# Fitting a nanobody to the surface of GhoS

The site on GhoS, the endoribonuclease antitoxin of a type V toxin-antitoxin system from Pseudomonadota, poses a problem of mixed chemistry. Nonpolar side chains lie among hydroxyls, exposed backbone groups and charged residues. A binder has to cover the greasy parts while replacing the hydrogen bonds that the polar parts would otherwise make with water.

The target sequence is: MSRFTVRVELHNNQPDDYEELHEKMLSAGFIKTITADNSGKTYKLPDAEYNYSSDESKDEVAKKAFEIAKTVRRFPSVLVTQSAGRYWINLRNEE

The starting binder, a nanobody of 124 residues, is: QVQLVESGGGLVQPGGSLRLSCVASGFTSSKYYSIRIGWFRQAPGKEREGLSLINVKLEGYTSYSDSVKGRFTISRDNAKNTVYLQMNSLKPEDTAVYYCVALLTTEYRMTTYWGQGTQVTVSS

This is the structural model for those sequences.
């Protein structure tokens, strides 16, 4: 199973659009947190970023995220990185 | 306690078909924002390979790996709490232990649960 970091940027958006986006993304399995493998502690990702696990290619993940974001605001921008590893500093602990 | 019970494995000739079933139990669906159930396999001496996932709470959300796309089809029957993998055009390289997997997502984390596996053997 591959791990993906997904960033979505909405353009010409209303203030509530990102809240709607987060709800729809979460329903599809894109979460706003990352869990450290060694400690089991969970941290909040930076704004507009998602953690996603799947057997899909990065192309398919990008298309999926784009179709979700498009239901919220026209012409969203999506970047997907298939992760070889992730490291973070100063992310907020969610638990 | 979350339980995933696989069935439908066995011996089949190349070009044949099998249907795997996974019965999922031991969790309350309303506690999760997303529930994805699907299949992984592991051949001897190889790493575990993801095959397909289906979202059981949201329609239209399936995925397939490139190695099985077009040959395998995932489906669900929520009334029976069951996910199926229809495997067609089987090849000797499909020989593996097939595991049901469940990805249960809350607002804060995704937890992964595994079945015990069912053997599929494609012999020429």
């Amino acid at each position: 199973m591959s791990r993906f970091t997904v960033r979505v940027e909405l353009h010409n958006n209303q203030p509530d659009d990102y809240e709607e986006l987060h709800e729809k993304m979460l329903s599809a399995g894109f979460i706003k947190t990352i869990t450290a493998d060694n400690s089991g502690k969970t941290y909040k990702l930076p704004d507009a970023e998602y953690n996603y696990s799947s057997d899909e290619s990065k192309d398919e993940v990008a298309k999926k995220a784009f179709e979700i974001a498009k239901t919220v605001r026209r012409f969203p921008s999506v970047l997907v990185t298939q992760s070889a590893g992730r490291y973070w500093i100063n992310l907020r602990n969610e638990e | 306690q979350v339980q995933l019970v696989e069935s439908g494995g066995g011996l089949v000739q190349p070009g044949g078909s099998l249907r795997l079933s996974c019965v999922a139990s031991g969790f309350t669906s309303s506690k999760y924002y997303s529930i994805r159930i699907g299949w992984f396999r592991q051949a001897p001496g190889k790493e575990r390979e993801g095959l397909s996932l289906i979202n059981v709470k949201l329609e239209g959300y399936t995925s397939y790996s490139d190695s099985v796309k077009g040959r395998f089809t995932i489906s669900r029957d929520n009334a029976k709490n069951t996910v199926y993998l229809q495997m067609n055009s089987l090849k000797p390289e499909d020989t593996a232990v097939y595991y049901c997997v469940a990805l249960l997502t809350t607002e804060y984390r995704m937890t992964t649960y595994w079945g015990q596996g069912t053997q599929v053997t494609v012999s020429s």

Residues are numbered sequentially along each chain, without an antibody numbering scheme. Nothing here comes from an assay: every structure and every effect on binding is a model's prediction. Each variant is built on the running best, initially the starting binder, and compared with it.

## CDR1 and its neighbours in CDR2

The model says Y33T leaves the interface with the target about as strong as before. In CDR1, the binder's Y33 rests against target L26, and the smaller threonine keeps that contact. The aromatic ring therefore seems dispensable, but with no clear gain the starting binder remains the running best.

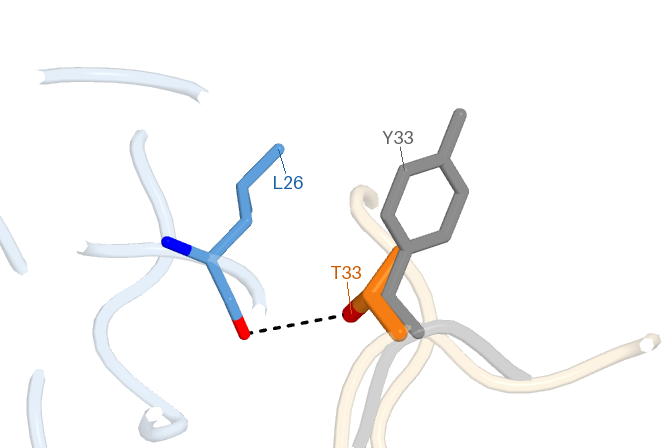
Y33T is shown beside target L26, with the old side chain gray, the new one orange and the target blue, as in all the close-ups. In every panel, a dashed line is a polar contact in that particular model; the text goes by what most predictions agree on, which may be fewer bonds.

Binding-wise, the R36W variant is predicted to be severely impaired. R36 of CDR1 lies against target Y52 and hydrogen-bonds both to that residue and to the backbone of target S53. With tryptophan, the model cannot place the binder reliably. A rigid ring probably cannot reproduce the reach and hydrogen-bond donors of arginine, and R36 stays.

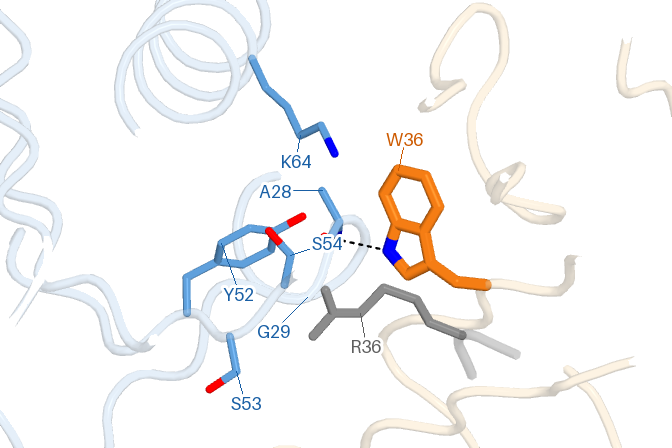
R36W is shown with target A28, G29, Y52, S53, S54 and K64.

My read on the prediction for S34A+Y61W is a probable gain in affinity. In CDR1, S34 only skims target L26 through G29, whereas alanine settles against S27. In CDR2, Y61 contacts target K64 and I68, and tryptophan keeps the K64 contact. Nearby, binder L58 shifts from target S27 to A28, and binder T62 gains a backbone hydrogen bond with K64.

Shedding a hydroxyl and laying a broader ring along a lysine could each help, but the credit cannot be divided. Both substitutions enter the running best.

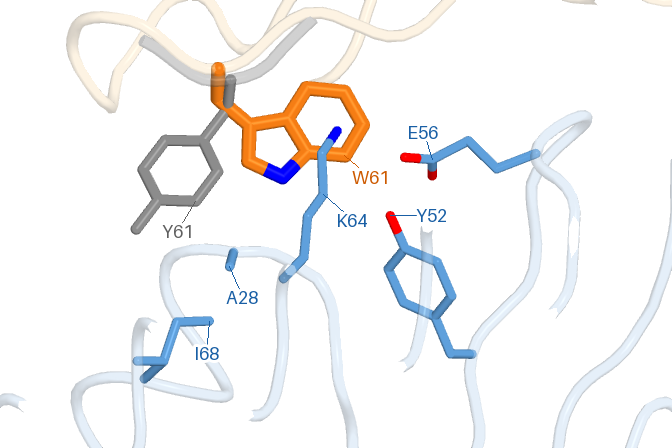
Y61W is shown with target A28, Y52, E56, K64 and I68.

## CDR3 near target S53

In comparison to the running best, the binder carrying M110E shows a predicted gain in affinity. M110 of CDR3 leans on target S53, while glutamate only grazes G29, I31 and S53. A charged side chain may be more comfortable if the position is partly exposed to water, but the contacts do not explain the gain. M110E is carried forward.

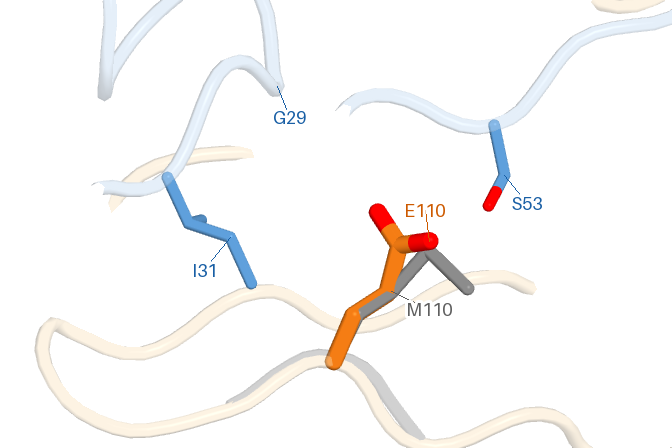
M110E is shown with target G29, I31 and S53.

## The helix at target S27 and A28

According to the model, L58T weakens the interface. The CDR2 leucine sits against target A28, and threonine trades that contact for a hydrogen bond to the backbone of S27. A new hydrogen bond need not be a net benefit, since both partners give up water to form it. Here it seems worth less than the lost nonpolar contact, and L58 is kept.

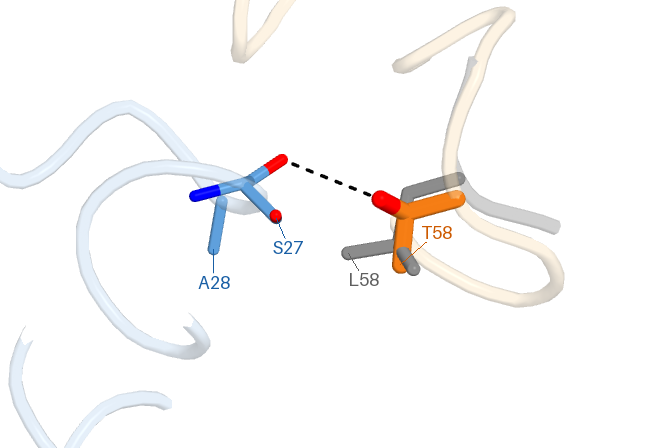
L58T is shown with target S27 and A28.

For the A34I variant, modelled binding is greatly impaired. The methyl group of binder A34 fits against target S27, and with isoleucine no dependable arrangement of the complex emerges. The likely reason is that CDR1 passes too close to the helix to accommodate a larger, branched side chain. Alanine stays.

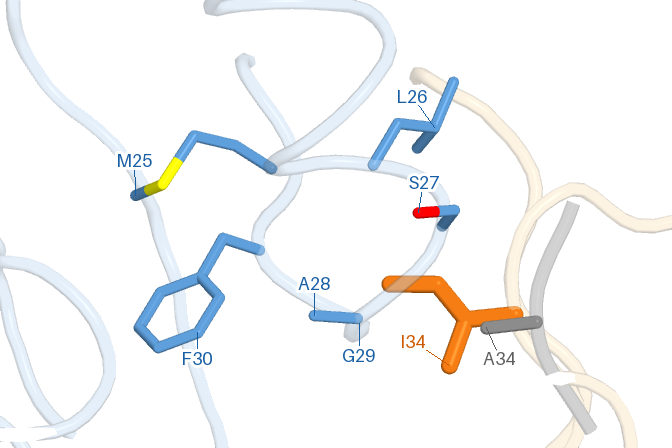
A34I is laid onto the earlier design's pose, with target M25, L26, S27, A28, G29 and F30.

I read the prediction for L58Y as a probable large loss in affinity. Binder L58 contacts target A28, while tyrosine touches both S27 and A28, so the contacts alone do not account for the drop. The rigid ring or its hydroxyl may fit poorly here. Taken with L58T, this suggests a preference for a medium-sized aliphatic side chain, and leucine remains.

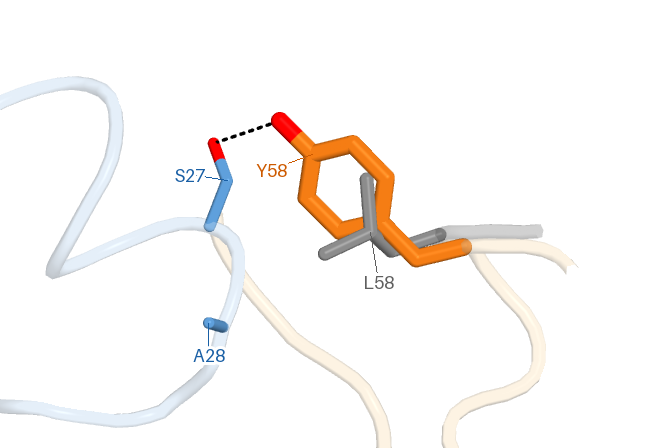
L58Y is shown with target S27 and A28.

## CDR3 along target L26 to T42

Compared with the running best, the binder carrying T106I shows a computed loss of affinity. Threonine and isoleucine at this CDR3 position both make only glancing contact with target L26 and I31, which leaves the loss unexplained. The hydroxyl might matter for the loop's shape or its interaction with water. T106 is retained.

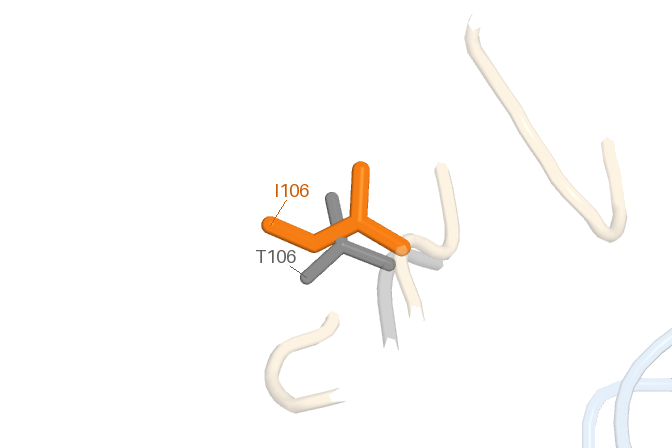
T106I is shown with no target residue close enough to be drawn.

The model says E107T leaves the strength of the interface essentially intact. E107 of CDR3 brushes target L26 and T33, and threonine brushes those and I31. Elsewhere, binder L53 comes to rest on target S54, and binder Y108 on target T42. Added contacts do not always add up to a predicted benefit, and the running best is unchanged.

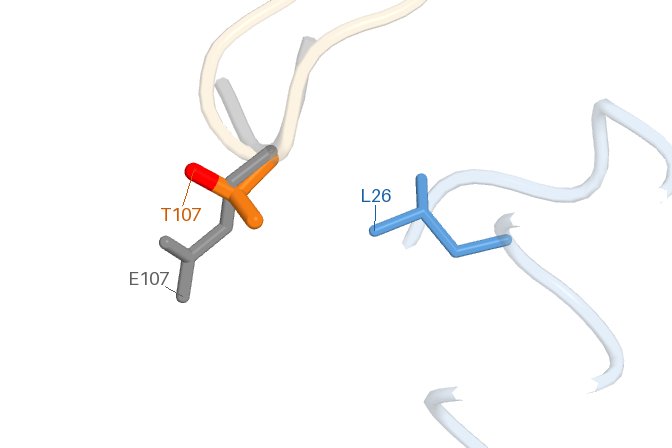
E107T is shown with target L26.

In predicted binding, the T105I variant is impaired. T105 of CDR3 lies at the fringe of target L26, G29 and I31, and isoleucine makes firmer contact with G29. Binder W61 also reaches target A28, and binder E110 gains a hydrogen bond to target S53. These apparent gains do not explain the result. As at position 106, the loop may prefer a small polar residue, so the cost could lie within the binder. T105 stays.

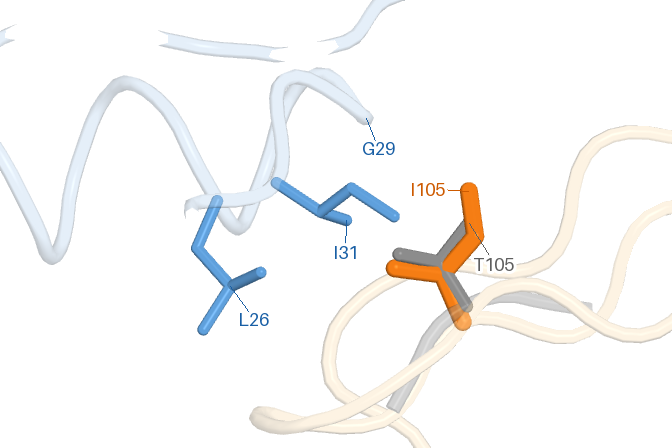
T105I is shown with target L26, G29 and I31.

My read on L58K+R109S is that a large loss in affinity is to be expected. In the running best, L58 of CDR2 contacts target A28, and R109 of CDR3 hydrogen-bonds to the backbone of target G40. The variant yields no trustworthy bound structure. Lysine brings charge to a nonpolar contact, and serine is probably too short to reach G40. Either or both could be responsible, and neither is kept.

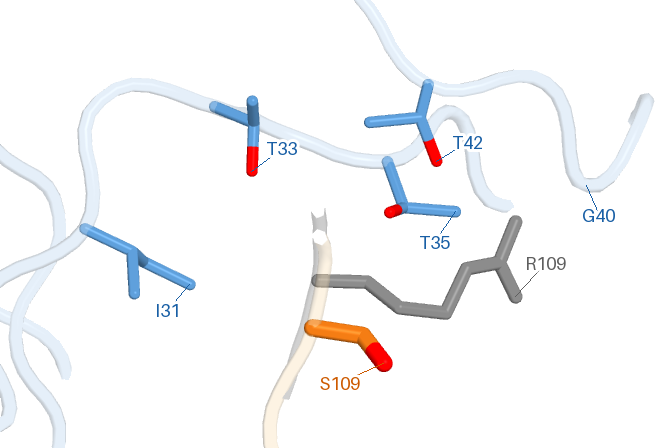
R109S is shown with target I31, T33, T35, G40 and T42.

## CDR1 at target Y52 and the helix

Relative to the running best, the binder carrying R36Q shows a steep loss of predicted affinity. Binder R36 lies along target Y52 and hydrogen-bonds to it and to the S53 backbone, but with glutamine the model finds no convincing placement. Glutamine can donate hydrogen bonds, yet it is shorter and uncharged. With tryptophan also faring badly, the position appears to need arginine's combination of length and guanidinium group. R36 is kept.

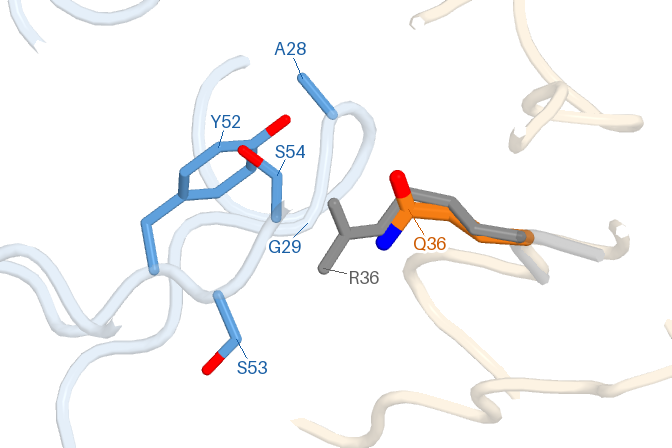
R36Q is shown with target A28, G29, Y52, S53 and S54.

The model says A34T greatly weakens the interface. Like alanine, threonine at this CDR1 position sits against target S27, and it adds a hydrogen bond to that residue's backbone, while binder W61 gains contact with target A28. The contacts thus give no reason for the loss. Threonine and isoleucine both branch at the beta carbon, which suggests that bulk close to the backbone is the trouble. A34 remains.

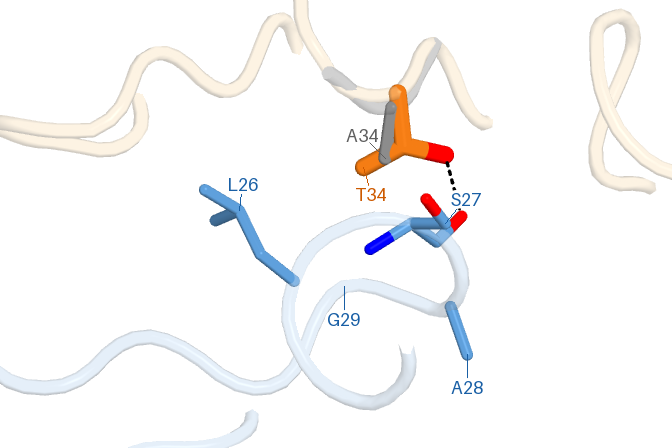
A34T is shown with target L26, S27, A28 and G29.

Binding-wise, the Y33A variant is predicted to be improved. Alanine in CDR1 still touches target L26, as tyrosine does, so the contacts do not reveal the source of the gain. A methyl group may suffice while letting the loop settle more easily. Threonine is about neutral here, though on an earlier running best, so a smaller side chain is no guarantee of a gain. Y33A is carried forward.

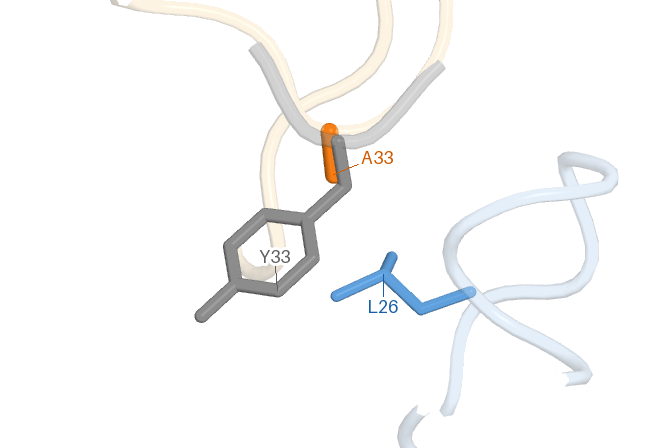
Y33A is shown with target L26.

## CDR2 and the rim of the interface

Here is my read on the modelled N55F variant: probably a loss in affinity. N55 of CDR2 hydrogen-bonds to the backbone of target S27, whereas phenylalanine lies against A28. Binder E107 also gains contact with target L26, and binder D66 is no longer close to the like charge of target E60. These changes apparently do not make up for taking a partner away from a backbone group. N55 stays.

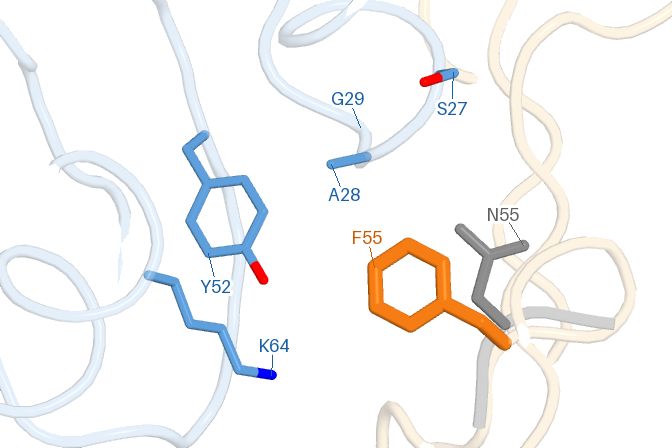
N55F is shown with target S27, A28, G29, Y52 and K64.

In comparison to the running best, the binder carrying K57R+E107K shows no real change in predicted affinity. Neither lysine nor arginine at CDR2 position 57 holds a lasting contact with the target. In CDR3, K107 skims target L26 and T33 as glutamate does, along with I31. Tolerance of a charge reversal suggests a position facing mostly solvent, in keeping with E107T. Neither substitution is adopted.

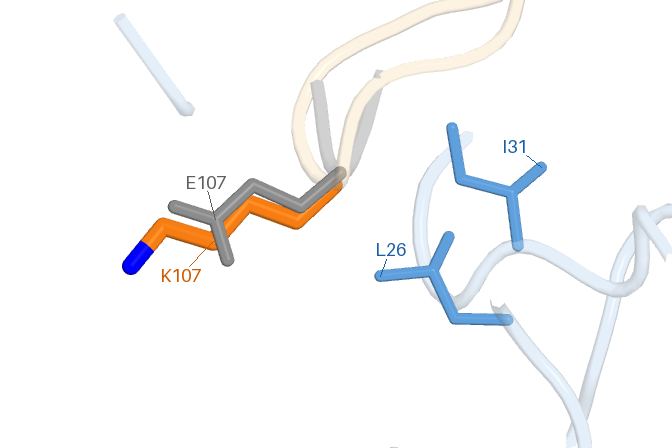
E107K is shown with target L26 and I31.

## The whole interface

The best design overall carries Y33A+S34A+Y61W+M110E. It is predicted to bind far better than the starting binder, although confidence in its modelled interface is only moderate.

Its sequence is: QVQLVESGGGLVQPGGSLRLSCVASGFTSSKYAAIRIGWFRQAPGKEREGLSLINVKLEGWTSYSDSVKGRFTISRDNAKNTVYLQMNSLKPEDTAVYYCVALLTTEYRETTYWGQGTQVTVSS

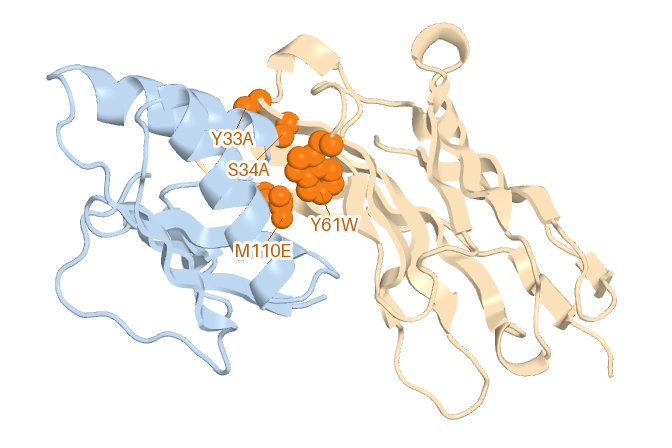
The whole final complex is shown with the target pale blue, the binder pale orange and the side chains that differ from the start as orange spheres.

The predictions favor a binder anchored by arginine at position 36, where it meets target Y52 and the S53 backbone. Against the target helix at L26 to A28, they favor alanine at binder positions 33 and 34, a hydrogen-bonding asparagine at 55 and an aliphatic leucine at 58. Binder W61 lies against target Y52 and K64, though its benefit is seen only together with S34A.

In CDR3, the predictions prefer threonine to isoleucine at 105 and 106, and glutamate to methionine at 110, while position 107 appears permissive. Binder R109 hydrogen-bonds to target T42 and the G40 backbone and is prudent to keep, although no variant changes it alone. The framework also takes part, with binder F40 on target M1, S63 hydrogen-bonded to D55 and K69 in a salt bridge with E60, but no variant probes those contacts.

The predictions argue against replacing binder R36, against beta-branched side chains at 34, against aromatic rings at 55 or 58, and against trading leucine for threonine at 58. Along the target's helix, they favor side chains of suitable size and polarity over those that simply add contacts.